Swapping residues in a nanobody against inositol monophosphatase

The target, inositol monophosphatase: MDRAISHDPLVLLARRAAAAGAEVLARRDESKFNTNEKSAAGDWVTDFDRAAEEAIRATIVTTRPNDELTGEEYPSDRPANPSGLRWSIDPLDGTTNFVRNIAYYCSSVAACEKTEDGIERWVAAAIVAPALHVEYFAGRGLGAWKQDLHTGKITQLHGPADTEARILATGFGYDPERREFQASVLQEVIGDYVNVRRLGSAALDLCLVAEGALDAYAEFGTREYDWAAGALIAEEAGTLVGRPVGYPGWQYAGLVDSSKLPMPE

The starting binder, a nanobody: EVQLVESGGGVVQPGRSLRLSCAASGFLFNLFPMHWVRQAPGKGLEWIGNIDAYGDTYYNPSLKSLVTISRDDSTNTLYLQMNSLRAEDTAIYYCARLVDIRNGFDYWGKGTLVTVSS

Structure prediction before any mutation:
Amino acid sequence: MDRAISHDPLVLLARRAAAAGAEVLARRDESKFNTNEKSAAGDWVTDFDRAAEEAIRATIVTTRPNDELTGEEYPSDRPANPSGLRWSIDPLDGTTNFVRNIAYYCSSVAACEKTEDGIERWVAAAIVAPALHVEYFAGRGLGAWKQDLHTGKITQLHGPADTEARILATGFGYDPERREFQASVLQEVIGDYVNVRRLGSAALDLCLVAEGALDAYAEFGTREYDWAAGALIAEEAGTLVGRPVGYPGWQYAGLVDSSKLPMPE
Amino acid sequence: EVQLVESGGGVVQPGRSLRLSCAASGFLFNLFPMHWVRQAPGKGLEWIGNIDAYGDTYYNPSLKSLVTISRDDSTNTLYLQMNSLRAEDTAIYYCARLVDIRNGFDYWGKGTLVTVSS
């Protein structure tokens, strides 16, 4: 492992924070929560989201009390004396998978700083998928890495090989008009790929591109907390990455022809 | 709806022990750290301690030898055991759930009054 990343304070904090969220998610199958009951129709998932985000926030604030926090479950939390560092938090990416007990979900944490020009620069990221027993992490200029949580083995990520047999991952939104748009774009680009995956977590799809298991990822209309960590991880693995300019917009990574990703009319 | 209901307060003689309970409903109790806080007459709030979702406890150093916090996740109940009670322990005792380490607690019980008097 590149030893610079093993000592970077922000990467270490991101990893501890993502792990804290993932530890909450890992409790999903404890019988005392009754998560498989029909009457619980997903209402319990809000408690898991909130508990995971609180665990992540507590981990960050204990070390860095003056950082700004933004996340899915709680509004932006700006301290009185801000440090200039902001964390983007998704306590649970892959909510439908989590409700249905499909193992593809994670906690996702990223830090960014604002440059003198007002541009946001992502500097640390970590994603922990507890049911897959894997961690992904990266630091700006420090590479992207995967840890197998069963064995502790850490490997550096290098993105997909240049191949003609490419697999594209994507996702679909809740709004029927958005899904129709997303499907129409897929129809136009699918000929560039040998297969498609709709796995259910934007954060993990980006990580799979970073490790070369997927060749491409593109999705319209995700939020910053869905892509912030995965985008840095994929970028530090040496893949092409596109971040949305505004909302809604496209995020993508890997072997994607971005000229084929239109905005809706 | 989140509800926290404290019980077990009352009048007790100095030197005795008392156990307070907090019944929780409307949320997945086992996922959240839970806290005890008290307010003596005419005083501000005093944090007593917490128990996290894994059962580890942390106490206000001034009270550490006098109190024990426990939880029973099967009954969604938080407990505060107080020993060797003194007159200065007279207070309203609240259980609370922490939401945001910087912004404090989002849910409080109505409290239970403990009066230590001979």
């Amino acid at each position: 492992m590149d030893r610079a990343i093993s000592h970077d304070p922000l990467v270490l904090l991101a990893r501890r924070a993502a792990a804290a969220g993932a530890e909450v998610l890992a409790r999903r199958d404890e019988s005392k929560f009754n998560t498989n009951e029909k009457s619980a129709a997903g209402d319990w998932v809000t408690d898991f989201d909130r508990a995971a985000e609180e665990a992540i926030r507590a981990t960050i604030v204990t070390t860095r009390p003056n950082d700004e926090l933004t996340g899915e479950e709680y509004p932006s939390d700006r301290p009185a004396n801000p440090s200039g560092l902001r964390w983007s938090i998704d306590p649970l990416d892959g909510t439908t998978n989590f409700v249905r007990n499909i193992a593809y979900y994670c906690s996702s944490v990223a830090a960014c700083e604002k440059t003198e020009d007002g541009i946001e620069r992502w500097v640390a990221a970590a994603i922990v998928a507890p049911a897959l027993h894997v961690e992904y992490f990266a630091g700006r200029g420090l590479g992207a890495w995967k840890q197998d949580l069963h064995t502790g083995k850490i490997t550096q990520l290098h993105g997909p090989a240049d191949t003609e047999a490419r697999i594209l991952a994507t996702g679909f939104g809740y709004d029927p008009e958005r899904r129709e748009f997303q499907a129409s774009v897929l129809q136009e680009v699918i000929g560039d790929y040998v297969n498609v995956r709709r796995l259910g977590s934007a954060a993990l799809d980006l990580c799979l591109v970073a490790e070369g298991a997927l060749d491409a990822y593109a999705e319209f209309g995700t939020r910053e907390y869905d892509w912030a960590a995965g985008a840095l991880i994929a970028e530090e693995a040496g893949t092409l990455v596109g971040r949305p300019v505004g909302y809604p917009g496209w995020q993508y990574a890997g072997l994607v022809d971005s000229s084929k990703l239109p905005m809706p009319e | 709806e989140v509800q926290l209901v404290e019980s077990g307060g009352g009048v007790v003689q100095p030197g005795r022990s008392l156990r307070l309970s907090c019944a929780a409903s409307g949320f997945l109790f086992n996922l959240f750290p839970m806290h005890w806080v008290r307010q003596a007459p005419g005083k501000g709030l005093e944090w007593i301690g917490n128990i996290d979702a894994y059962g580890d406890t942390y106490y206000n150093p001034s009270l550490k030898s006098l109190v024990t916090i426990s939880r029973d996740d099967s009954t969604n109940t938080l407990y505060l055991q107080m020993n060797s009670l003194r007159a200065e322990d007279t207070a309203i005792y609240y259980c609370a759930r922490l939401v945001d380490i910087r912004n404090g607690f989002d849910y409080w019980g109505k409290g239970t009054l403990v009066t230590v008097s001979s």

Residues are numbered sequentially along each chain, without an antibody numbering scheme. All structures and binding outcomes here are computed, and none is measured.

The site spans helices and neighbouring loops of the target. In the binder's first recognition loop, CDR1, Leu28, Leu31 and Phe32 cover a patch formed by target Phe33, Trp44, Asp47, Phe48 and Ala51. CDR2 rests against target Arg27, while CDR3 reaches target Val61, Tyr74, Asp77 and Pro79. Each trial alters the running best, which at first is the starting design.

Trial 1, methionine in place of binder Phe32, is worth a look because it greatly impairs predicted binding. The original CDR1 ring lies against target Asp47 and Ala51. With methionine, no reliable bound arrangement emerges, which suggests that a flexible hydrophobic chain cannot stand in for a flat, rigid ring.

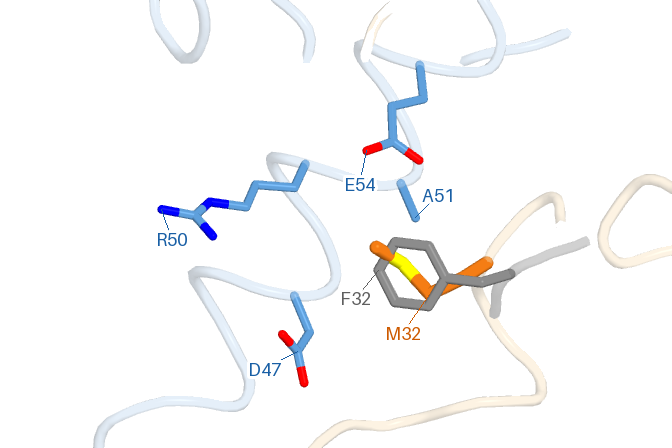
Methionine (orange) in place of binder Phe32 (gray), with target Asp47, Arg50, Ala51 and Glu54 in blue. In every panel, a dashed line is a polar contact in that particular model; the text follows the consensus of the predictions, so the two can differ.

In trial 2, the variant with isoleucine in place of binder Phe32, set against the running best, is predicted to be a far weaker binder. Its position on the target is uncertain. Isoleucine is shorter and branches near the backbone, so it may cover target Asp47 and Ala51 poorly.

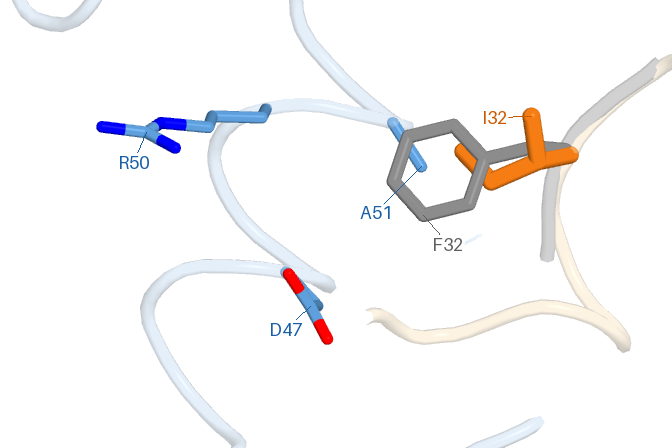
Isoleucine in place of binder Phe32, laid onto the earlier pose beside target Asp47, Arg50 and Ala51.

In trial 3, tyrosine in place of binder Phe32 sharply reduces modelled affinity. The ring survives and only a hydroxyl is added, yet the complex cannot be modelled with confidence. Burying that polar group may be costly, though there are no dependable contacts to confirm it.

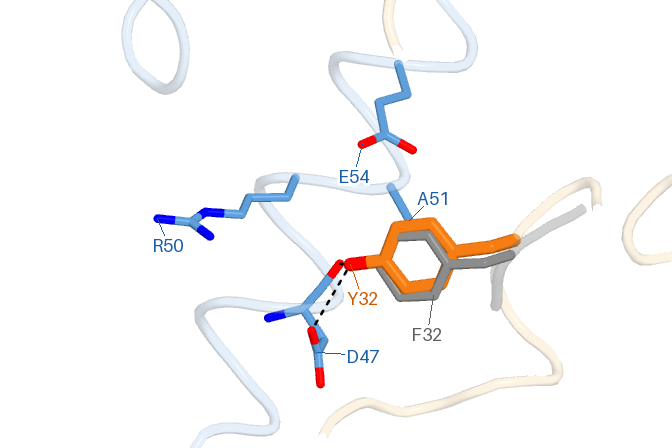
Tyrosine in place of binder Phe32, near target Asp47, Arg50, Ala51 and Glu54.

Trial 4 gives the binder proline in place of Phe27, alanine in place of Leu28, methionine in place of Phe32 and phenylalanine in place of Leu98. Should these swaps be adopted, the target is expected to be held far more weakly. Binder Phe27 and Leu98 only graze the target, but Leu28 nestles against target Phe33, Trp44, Asp47 and Phe48, a surface alanine is probably too small to cover. The variant has no trustworthy pose. Methionine at 32 is already damaging alone, so the cost of the other swaps is unknown.

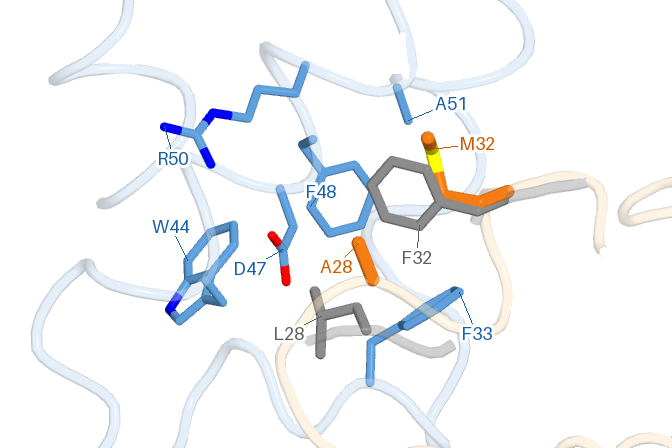
Methionine in place of binder Phe32 and alanine in place of Leu28, laid onto the earlier pose by target Trp44, Asp47, Phe48 and Ala51.

When you put arginine in place of binder Phe32 in trial 5, predicted affinity falls steeply. Arginine could in principle pair with target Asp47, but no convincing complex appears. Losing the ring's fit against target Ala51 may outweigh any attraction. The starting design remains the running best.

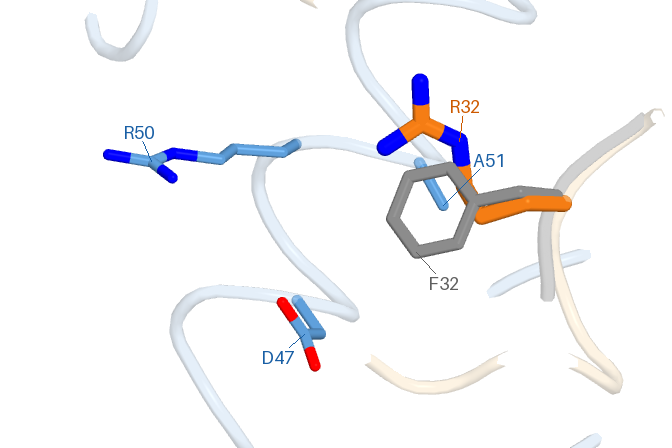
Arginine in place of binder Phe32, laid onto the earlier pose beside target Asp47, Arg50 and Ala51.

Trial 6, asparagine in place of binder Asp100, is worth a look because it improves predicted binding. This CDR3 aspartate sits near target Asp77, and both are negatively charged. Asparagine is similar in size but neutral, and it makes no lasting contact here, so relief of repulsion is the likely benefit. Nearby contacts shift too: binder Ile101 meets target Arg57 and binder Phe105 meets target Arg50, while binder Arg102 loses its hydrogen bonds to the target backbone. The swap is carried forward.

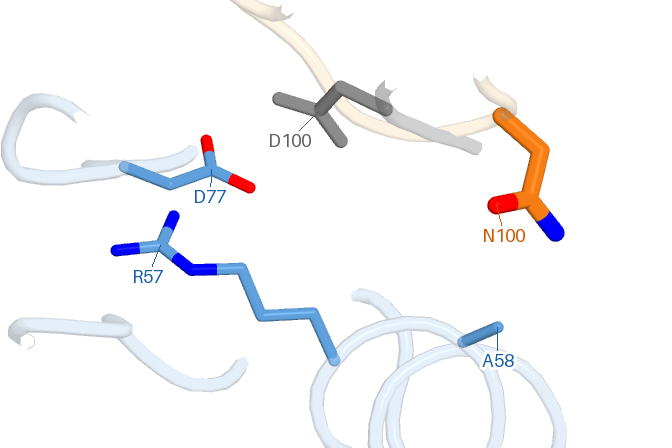
Asparagine in place of binder Asp100, with target Arg57, Ala58 and Asp77.

In trial 7, the variant with asparagine in place of binder Leu28 is computed to bind far more weakly than the running best. Leucine lies against target Trp44, Asp47 and Phe48, and the variant finds no clear seat. A polar amide is probably a poor partner for those aromatic rings.

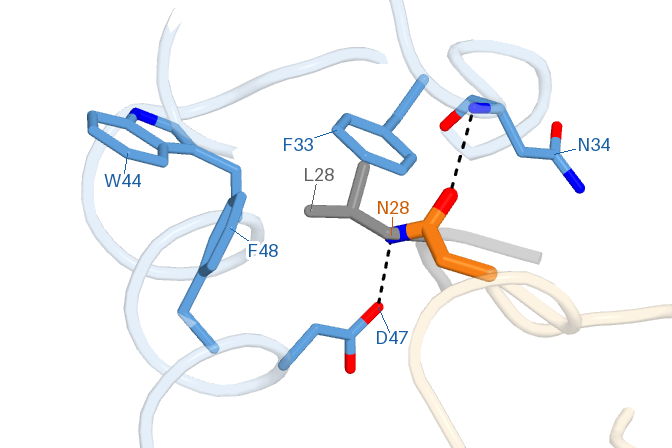
Asparagine in place of binder Leu28, near target Phe33, Trp44, Asp47 and Phe48.

Trial 8 gives the binder leucine in place of Gly26, asparagine in place of Phe27, isoleucine in place of Asn30 and methionine in place of Asn100. Together they greatly reduce predicted affinity. Of the original residues, only Asn30 has a firm contact, a backbone hydrogen bond to target Arg27. The variant's pose is unreliable, perhaps because CDR1 changes shape, and no single swap can be blamed.

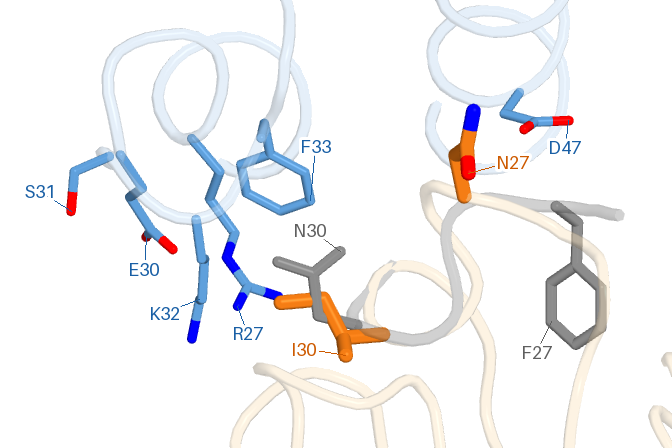
Isoleucine in place of binder Asn30 and asparagine in place of Phe27, with target Arg27, Lys32, Phe33 and Asp47.

Should isoleucine be adopted in place of binder Pro33, as in trial 9, the target is expected to be held far more weakly. The proline has no persistent contact in the running best and the variant cannot be placed reliably, so contacts do not explain the loss. Proline restricts the backbone and may help position its neighbour Phe32.

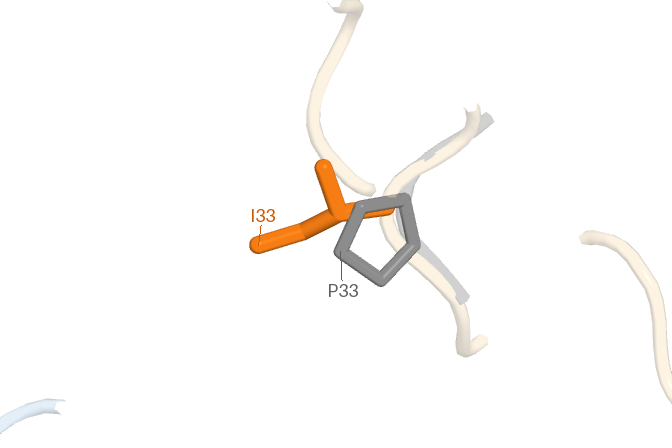
Isoleucine in place of binder Pro33, with no target residue close enough to draw.

Trial 10 brings glutamate in place of Asn30, isoleucine in place of Leu31, phenylalanine in place of Tyr54 and glycine in place of Asp106. When you put these into the binder, predicted affinity rises. Binder Glu30 keeps the backbone hydrogen bond to target Arg27 and adds a salt bridge with target Lys32, an acid suiting this basic corner. Binder Ile31 retains leucine's contacts and also touches target Arg27 and Phe33. Binder Phe54 rests on target Glu23 and Arg27 as tyrosine does, and binder Gly106, like the aspartate, makes no steady contact. Elsewhere, binder Arg97 gains a salt bridge with target Glu54, while the contacts gained in trial 6 disappear. The credit cannot be divided, and all four swaps enter the running best.

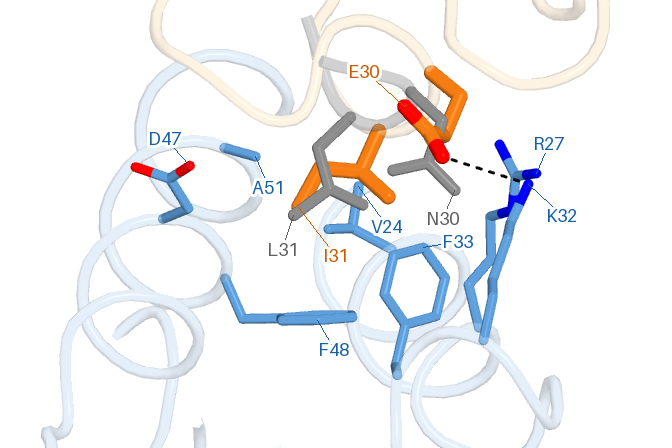
Isoleucine in place of binder Leu31 and glutamate in place of Asn30, with target Arg27, Lys32, Phe33 and Phe48.

Trial 11, tyrosine in place of binder Ile31, is worth a look because it severely impairs modelled binding. Isoleucine is tucked among target Arg27, Phe33, Asp47, Phe48 and Ala51. Tyrosine yields no credible pose, probably because its ring is too bulky for that space.

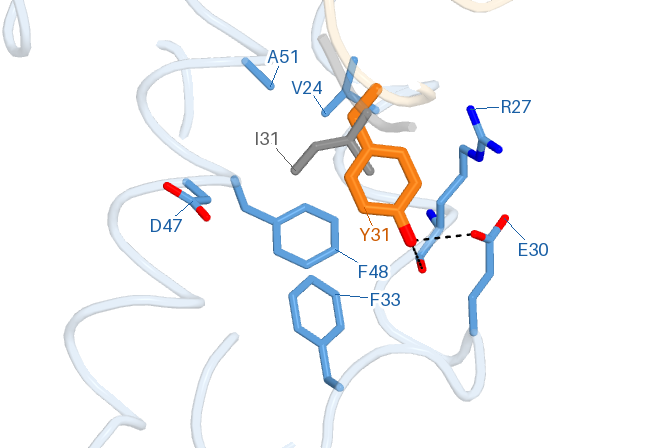
Tyrosine in place of binder Ile31, with target Arg27, Phe33, Asp47, Phe48 and Ala51.

In trial 12, the variant with serine in place of binder Ala53, set against the running best, is predicted to be a stronger binder. Alanine at this CDR2 position only brushes target Arg27. With serine, a backbone hydrogen bond to that arginine appears, and binder Val99 gains contact with target Arg57. A small polar residue may suit the charged surroundings, though the bond itself need not depend on serine. The swap is kept.

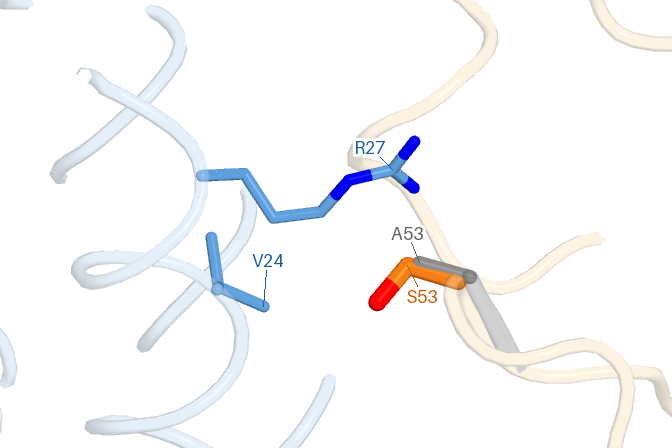
Serine in place of binder Ala53, with target Val24 and Arg27.

Trial 13 gives the binder serine in place of Glu30, tyrosine in place of Phe32, alanine in place of Ser53 and arginine in place of Phe105. The combination reduces predicted affinity. Binder Ser30 loses the salt bridge with target Lys32, and binder Arg105 gives up a faint touch on target Tyr74 and Pro75. Binder Tyr32 forms hydrogen bonds with target Asp47, but binder Leu28 loses its own bond to that residue and its contact with target Trp44. New hydrogen bonds evidently do not guarantee a gain. Binder Ala53 retains the backbone bond to target Arg27, so that bond alone does not explain trial 12.

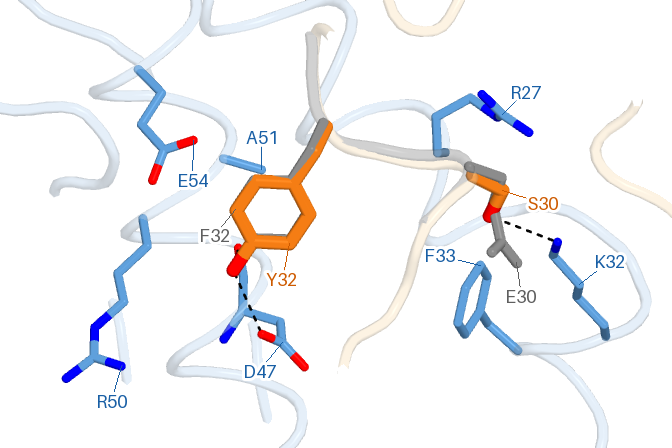
Tyrosine in place of binder Phe32 and serine in place of Glu30, with target Arg27, Lys32, Asp47 and Ala51.

Trial 14 gives the binder glycine in place of Glu30, alanine in place of Ser53, tyrosine in place of Ile101 and threonine in place of Gly104. Should these be adopted, the target is expected to be held far more weakly. Binder positions 30 and 53 keep their backbone bonds to target Arg27, but glycine forfeits glutamate's packing and salt bridge. Binder Ile101 sits against target Ala58, whereas tyrosine only skims target Val61 and Thr62. Binder position 104 has no stable contact either way. The lost contacts plausibly matter, but no swap is isolated.

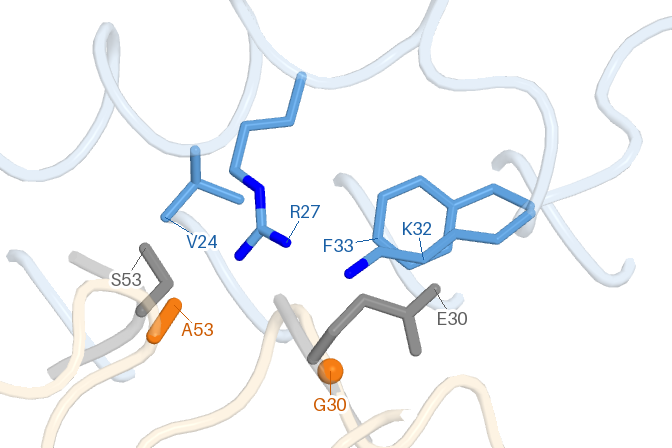
Glycine in place of binder Glu30 and alanine in place of Ser53, with target Val24, Arg27, Lys32 and Phe33.

The best design overall comes from trial 12: EVQLVESGGGVVQPGRSLRLSCAASGFLFEIFPMHWVRQAPGKGLEWIGNIDSFGDTYYNPSLKSLVTISRDDSTNTLYLQMNSLRAEDTAIYYCARLVNIRNGFGYWGKGTLVTVSS

It carries Glu30, Ile31, Ser53, Phe54, Asn100 and Gly106. Its interface is modelled with confidence, and it is predicted to bind far better than the starting design.

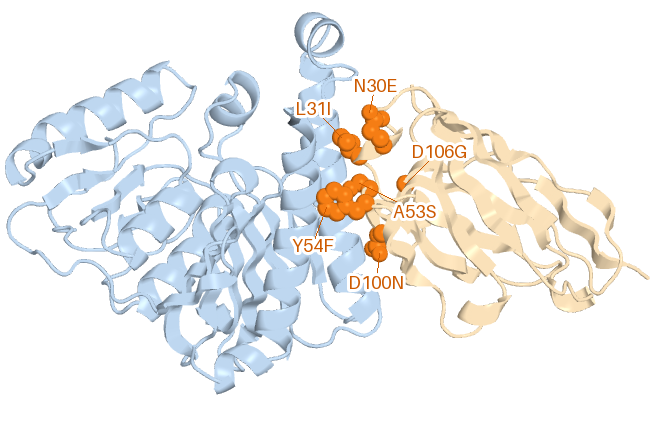
The final complex, with the target pale blue, the binder pale orange and the changed side chains as orange spheres.

For this target, the predictions favor a closely fitted hydrophobic CDR1: leucine at 28 against target Trp44, a branched aliphatic residue at 31 by target Phe48, and phenylalanine at 32 over target Asp47 and Ala51, followed by proline. Around target Arg27 and Lys32, they favor serine at binder position 53, along with an acid at 30 and an aromatic ring at 54, although those two are only tested in groups. In CDR3 they favor a neutral amide at 100, which in the final model hydrogen-bonds to target Asp77. That model also pairs binder Arg97 with target Glu54 and binder Arg102 with target Asp77, and sets binder Ile101 on target Ala58. The predictions argue against giving the binder a polar residue at 28, a bulky ring at 31, any of the tested replacements at 32 or 33, or a negative charge at 100.